Student: How can a small protein grip a surface where greasy side chains lie among charged groups and polar loops? The target is a DUF1893 domain-containing protein from Oscillospiraceae.

Target: MTDAQLHELLKDNGYTLAVLKGDQVVFHSQERGLKPLYQLYRQQPELLRDSVIADKVTGKAAAVLAVLGGAKEVYSDLISEHAFQVLESGGVKTRYGGKAPYIINRTKTGMCPMETLVMDAASPEEGAARLIEFFEGLKEKQNGTEKNERH

Starting minibinder: SEEPRRILRRSYRALESPRLTPEERRLFRFLIALFHVANYGDYGYDGYYDDEDDEDDEYGEAANEDTEEFMRSFGMTYSELRRILLRYIRLFL

The two are predicted to dock like this:
Amino acid sequence: MTDAQLHELLKDNGYTLAVLKGDQVVFHSQERGLKPLYQLYRQQPELLRDSVIADKVTGKAAAVLAVLGGAKEVYSDLISEHAFQVLESGGVKTRYGGKAPYIINRTKTGMCPMETLVMDAASPEEGAARLIEFFEGLKEKQNGTEKNERH
Amino acid sequence: SEEPRRILRRSYRALESPRLTPEERRLFRFLIALFHVANYGDYGYDGYYDDEDDEDDEYGEAANEDTEEFMRSFGMTYSELRRILLRYIRLFL
Repeated sequence: MTDAQLHELLKDNGYTLAVLKGDQVVFHSQERGLKPLYQLYRQQPELLRDSVIADKVTGKAAAVLAVLGGAKEVYSDLISEHAFQVLESGGVKTRYGGKAPYIINRTKTGMCPMETLVMDAASPEEGAARLIEFFEGLKEKQNGTEKNERH
Repeated sequence: SEEPRRILRRSYRALESPRLTPEERRLFRFLIALFHVANYGDYGYDGYYDDEDDEDDEYGEAANEDTEEFMRSFGMTYSELRRILLRYIRLFL
């Protein structure tokens, strides 16, 4: 699919995220933010392998998950420079409608929280570890482990 | 209601300080992200899609009771998190 076709796929369906294999959508979300891609990476990572990811806004955190998931291509309506660098270094073909130095949060206080969280990660693996620590702490990071020992 | 934005703005400015060690900067980034989510319930929105005019959108309708539950999953209170961020701001801004 061309850049224009991937853009229209997102727009016409109200998707913020679509994952494709062989021009077939195998996963989609209308939910804003990183959570759907993170859950896909953790729960069904095989869907990312050799995939084309169409993402409305791609920050560094999403780029980290795309590289580690083995995506072959990412199309973004808007990509951050940091995300672009991660994708290129990870050998993921990168196409976009626009590129920005960083993605500003809606509070106008700085970067979005996920971009902030992983900005100084030295590798995709380190970035993913921070995402796992953050998202798993929101559910049950301890999974029955005694919380009194948490630091 | 404006305090969380003020704290975040000052935190991002303090985050630019060259006096932060790599380890302090990493922790500071984590705490900033945690504070943002605790106040606005925004688990990773990437900012503006097309910044037309959505200045006063309030995502965090669940910022009250859900904030305390969210903070408990990390083993600290909101007041503790707030106090730590203010300390970083004082030290590095």

Tutor: It has to cover nonpolar surface while paying for the water it strips from polar groups. The binder's first helix lies against the target's loop around T109, and its second crosses the target's P113, T116, L117 and F134. All structures and binding effects here are computed, not measured. Each candidate is compared with the template, the best design so far.

Student: In the model, does the binder change D46E tighten or loosen the complex?

Tutor: Neither; the modelled complex is about as stable. This loop aspartate grazes the target's V57, I103 and I104, while the longer glutamate only brushes R32. Elsewhere, binder D42 gains a hydrogen bond to the target's L34 backbone and binder Y43 meets R106, to no net benefit. The template stays.

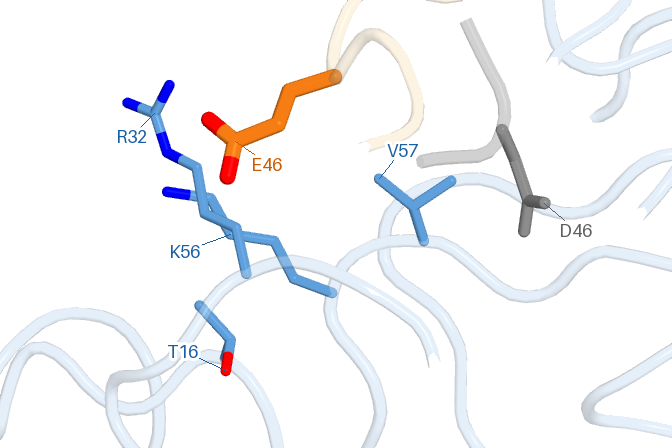
D46E near target T16, R32, K56 and V57, with the old side chain gray, the new one orange and target residues blue. Here and below, any dashes link polar atoms that lie close in one sampled model; the discussion ignores those that don't recur across predictions.

Student: Up, down or flat: how does A33F affect predicted binding?

Tutor: Far down, with no reliable pose. The alanine, on the second helix, rests against the target's P113. A phenyl ring probably cannot fit where a methyl group sits, so alanine stays.

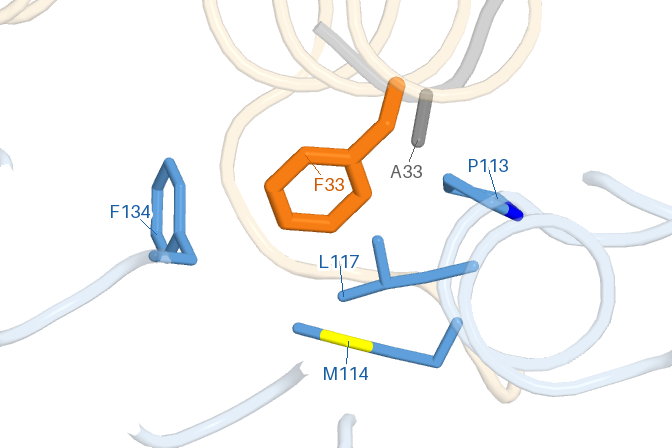
A33F with target P113, M114, L117 and F134.

Student: How is the computed favourability of binding affected by A33Y+G47Y?

Tutor: It falls steeply, and the placement becomes uncertain. Another ring replaces the alanine against the target's P113, while a loop glycine that skims I104 gains a bulky side chain. Crowding at 33 would fit the phenylalanine result, but the changes are not separated. Neither is kept.

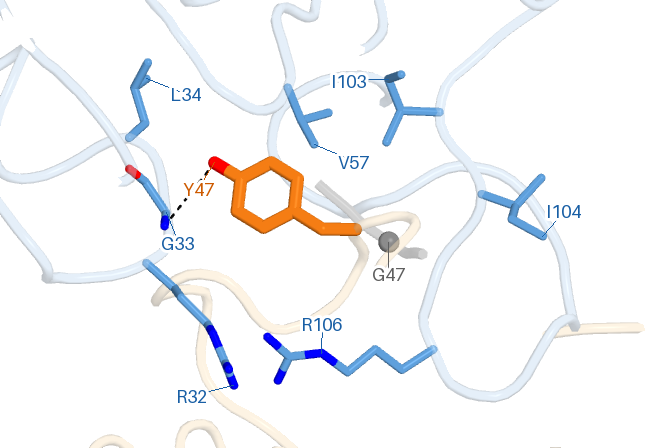
G47Y with target R32, V57, I103, I104 and R106.

Student: Does R26E+S73L tighten or loosen the modelled complex?

Tutor: It loosens it greatly, leaving no trustworthy pose. Binder R26, on the second helix, lies against the target's R130, so reversing its charge looks attractive on paper. S73, on the third helix, lightly touches the target's G137, L138 and Q142. Lost arginine packing or leucine's bulk could be responsible; the pair cannot tell us which, and both are dropped.

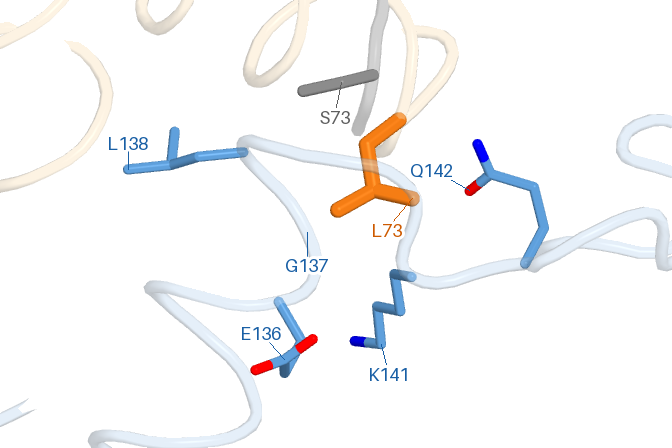
S73L overlaid on the earlier pose, with target G137, L138 and Q142.

Student: Is predicted binding up, down or flat with R72S+F74Y?

Tutor: Up. Both sit on the third helix, where position 72 has no lasting target contact before or after. F74 leans on the target's L138, whereas tyrosine hydrogen-bonds to the backbone of F134. That bond is a plausible contributor, but the gain belongs to the pair, and both enter the template.

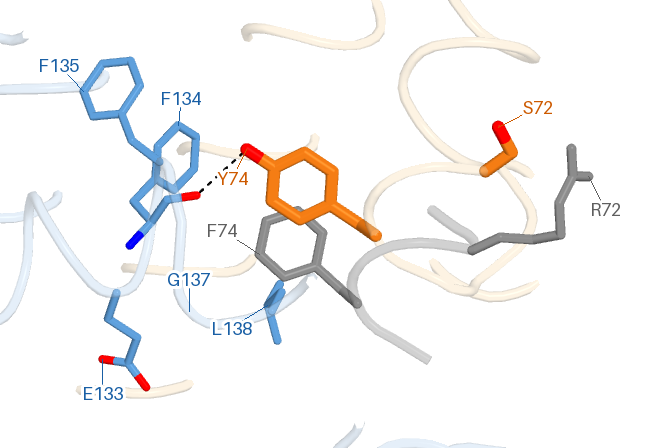
R72S+F74Y with target E133, F134, G137 and L138.

Student: What does S73A do to the computed favourability of binding?

Tutor: It is essentially unaffected. Serine just reaches the target's K139, and with alanine the two backbones form a hydrogen bond. Such a bond needs no particular side chain and brings no clear gain here, so serine remains.

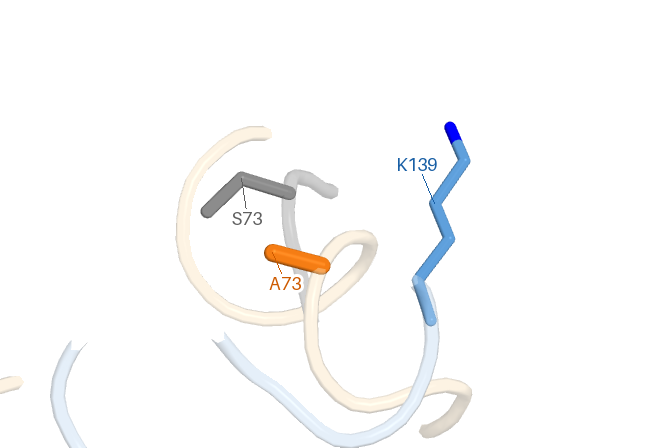
S73A beside target K139.

Student: In the model, does F30I tighten or loosen the complex?

Tutor: It loosens it sharply, and no dependable pose emerges. From the second helix, F30 covers the target's L117, E133 and F134. Isoleucine is also hydrophobic, but shorter and branched near the backbone, so it probably cannot replace that broad ring. Phenylalanine stays.

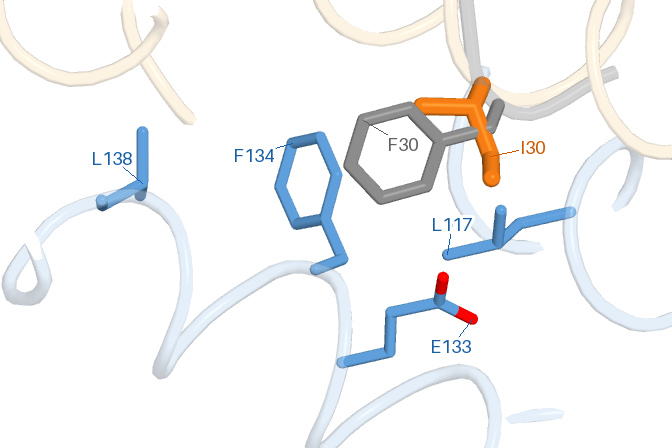
F30I with target L117, E133, F134 and L138.

Student: Up, down or flat for predicted binding with Y12F?

Tutor: Up. This first-helix tyrosine lies on the target's T109, G110 and T116, hydrogen-bonding to T116 and the M111 backbone. Phenylalanine gives up those bonds but keeps the packing and extends it to M111. Perhaps the hydroxyl's bonds do not repay the cost of removing its water. F12 joins the template.

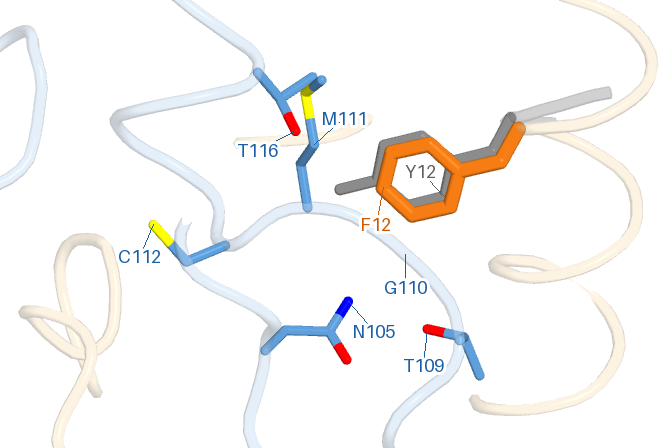
Y12F with target T109, G110, M111 and T116.

Student: How does R5A+D54E affect the computed favourability of binding?

Tutor: Hardly at all. On the first helix, R5 lies along the target's T107 and T109 and hydrogen-bonds to the T107 backbone; alanine only grazes T109. Loop residue D54 touches the target's R106, while glutamate finds no steady partner. These contacts seem dispensable, though the changes could offset each other. The template stands.

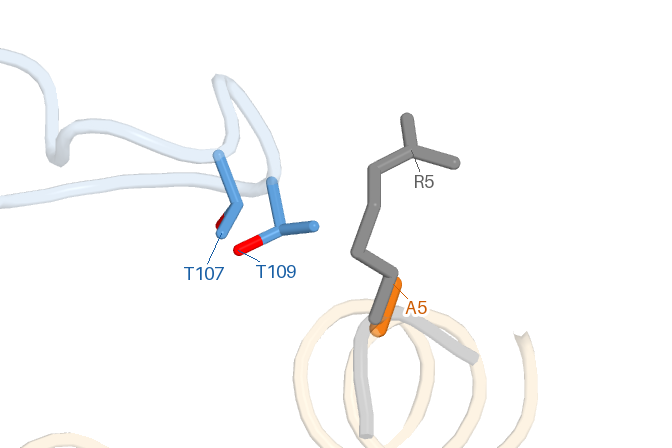
R5A with target T107 and T109.

Student: Does F12Y+A33F tighten or loosen the modelled complex?

Tutor: It loosens it severely, with no convincing pose. The hydroxyl returns beside the target's M111, and a ring replaces the alanine now nestled against P113 and F134. Earlier templates dock with Y12, whereas A33F alone disrupts docking, so position 33 is the likelier cause. Neither is kept.

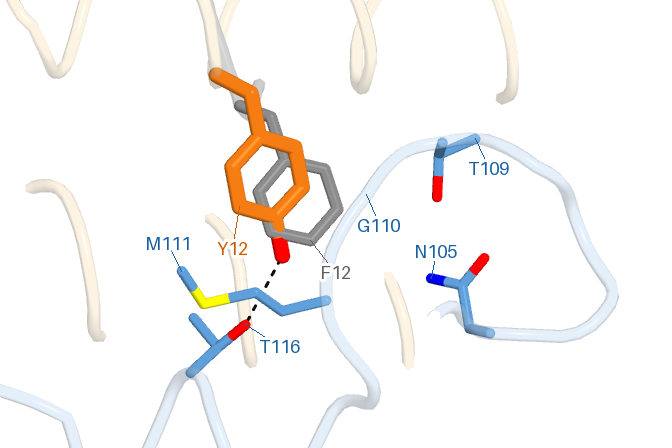
F12Y with target T109, G110, M111 and T116.

Student: And F12R: is predicted binding up, down or flat?

Tutor: Far down, and the model cannot settle on a pose. The ring covering the target's T109, G110, M111 and T116 gives way to a flexible, charged chain. With no acid among those partners, burying arginine is probably costly. F12 remains.

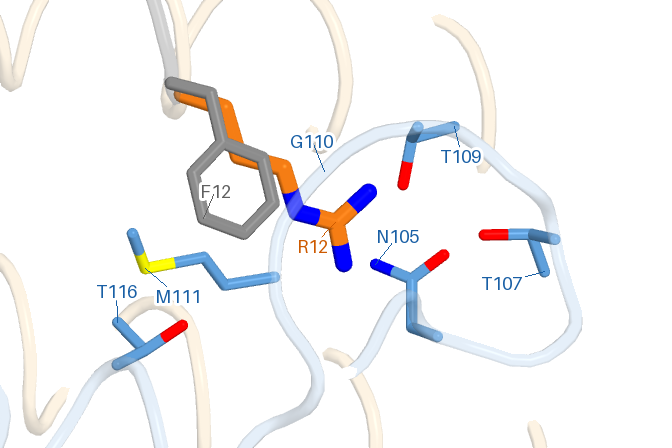
F12R overlaid on the earlier pose, with target T109, G110, M111 and T116.

Student: How does the computed favourability of binding respond to R25N?

Tutor: It barely moves. Either side chain on this second-helix position only skims the target's D120. Elsewhere, binder A33 gains contact with L117 and binder Y45 hydrogen-bonds to E115, while Y74 loses packing against F134. The charge at 25 appears unimportant, and the template is unchanged.

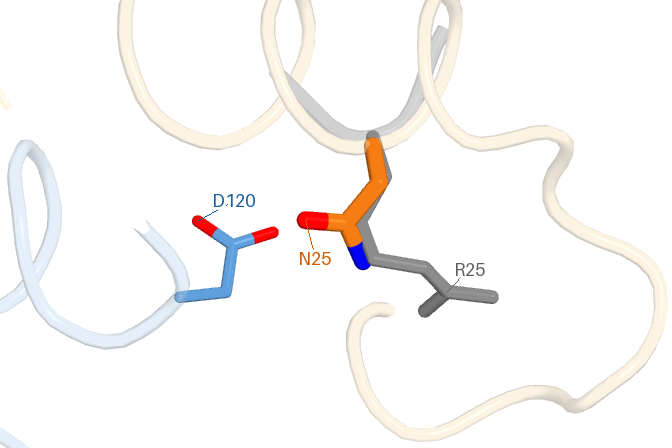
R25N near target D120.

Student: In the model, does R29Y tighten or loosen the complex?

Tutor: It loosens it greatly. This second-helix arginine forms a salt bridge with the target's D120 and a hydrogen bond to the T116 backbone. Tyrosine lies against M111, T116, M119 and D120, and binder A33 reaches L117, but both polar links vanish. Extra packing apparently cannot replace them, so arginine stays.

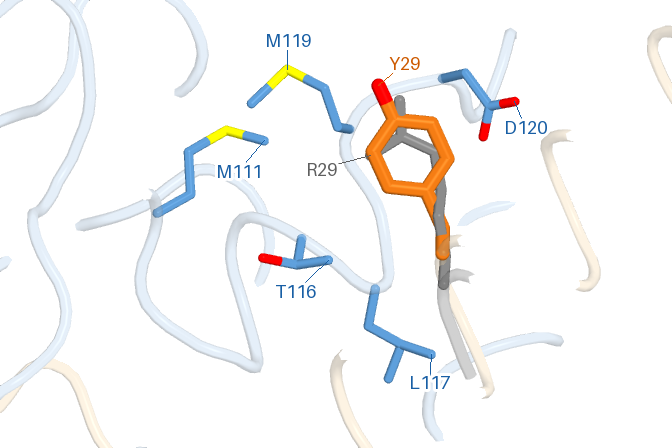
R29Y with target M111, T116, M119 and D120.

Student: Up, down or flat: what is predicted for binding with H36D?

Tutor: Up. Further along the second helix, histidine rests on the target's N105 and P113. Aspartate keeps the P113 contact and hydrogen-bonds to N105. A compact carboxylate is a good acceptor for an asparagine amide, which may explain the gain. D36 enters the template.

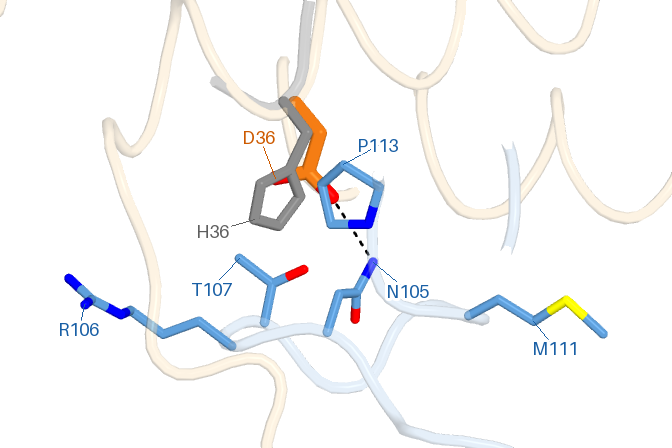
H36D with target N105, R106, T107 and P113.

Student: How is the computed favourability of binding affected by R5S?

Tutor: It is about the same. Arginine touches the target's T107 and T109; serine keeps only T107, and binder L8 also loses T109. As the alanine candidate hints, this end of the first helix seems forgiving. The template keeps R5.

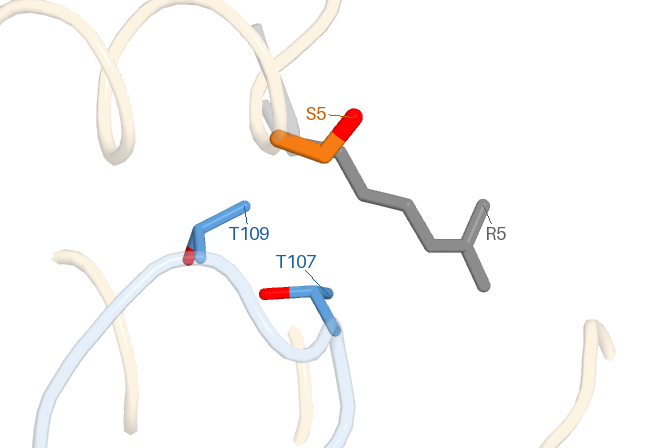
R5S with target T107 and T109.

Student: Does G60A tighten or loosen the modelled complex?

Tutor: Neither, to any clear extent. This loop position makes no steady target contact as glycine or alanine, so the added methyl has nothing there to engage. Glycine stays.

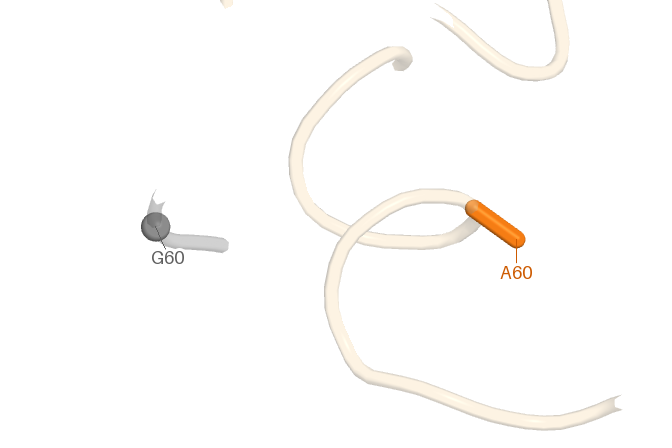
G60A, with no target residue close enough to be drawn.

Student: Which design comes out best overall?

Tutor: The one carrying Y12F+H36D+R72S+F74Y. It is predicted to bind far better than the start, and its modelled interface is confident.

Its sequence: SEEPRRILRRSFRALESPRLTPEERRLFRFLIALFDVANYGDYGYDGYYDDEDDEDDEYGEAANEDTEEFMSSYGMTYSELRRILLRYIRLFL

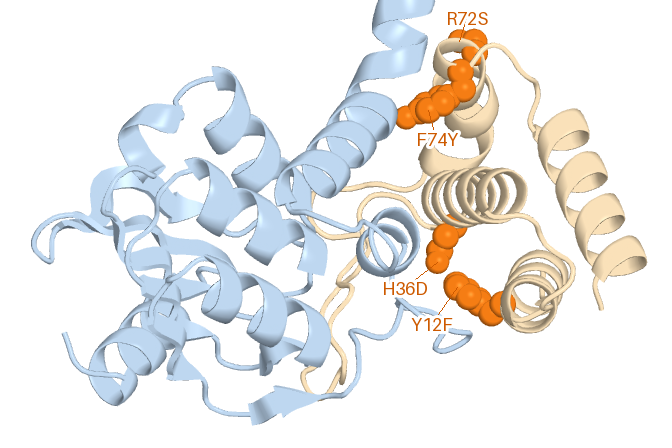
The final complex, with the target pale blue, the binder pale orange and side chains that differ from the start as orange spheres.

Student: So what does this target want from a binder?

Tutor: The predictions favor an interface carried by the second helix and supported by the first. At binder position 12, they favor an aromatic ring against the target's T109 to M111 loop and T116, preferably phenylalanine. Position 29 suits an arginine that reaches D120 and the T116 backbone, and position 30 a broad ring over L117 and F134. Position 33 suits a small residue against P113, and position 36 a short acceptor such as aspartate for N105. Tyrosine at 74, bonding to the F134 backbone, is supported only together with serine at 72.

They argue against rings at 33, arginine at 12, isoleucine at 30 and trading the salt bridge at 29 for packing. The pair R26E+S73L is also disfavored, while positions 5, 25, 46 and 60 look tolerant of the changes tried.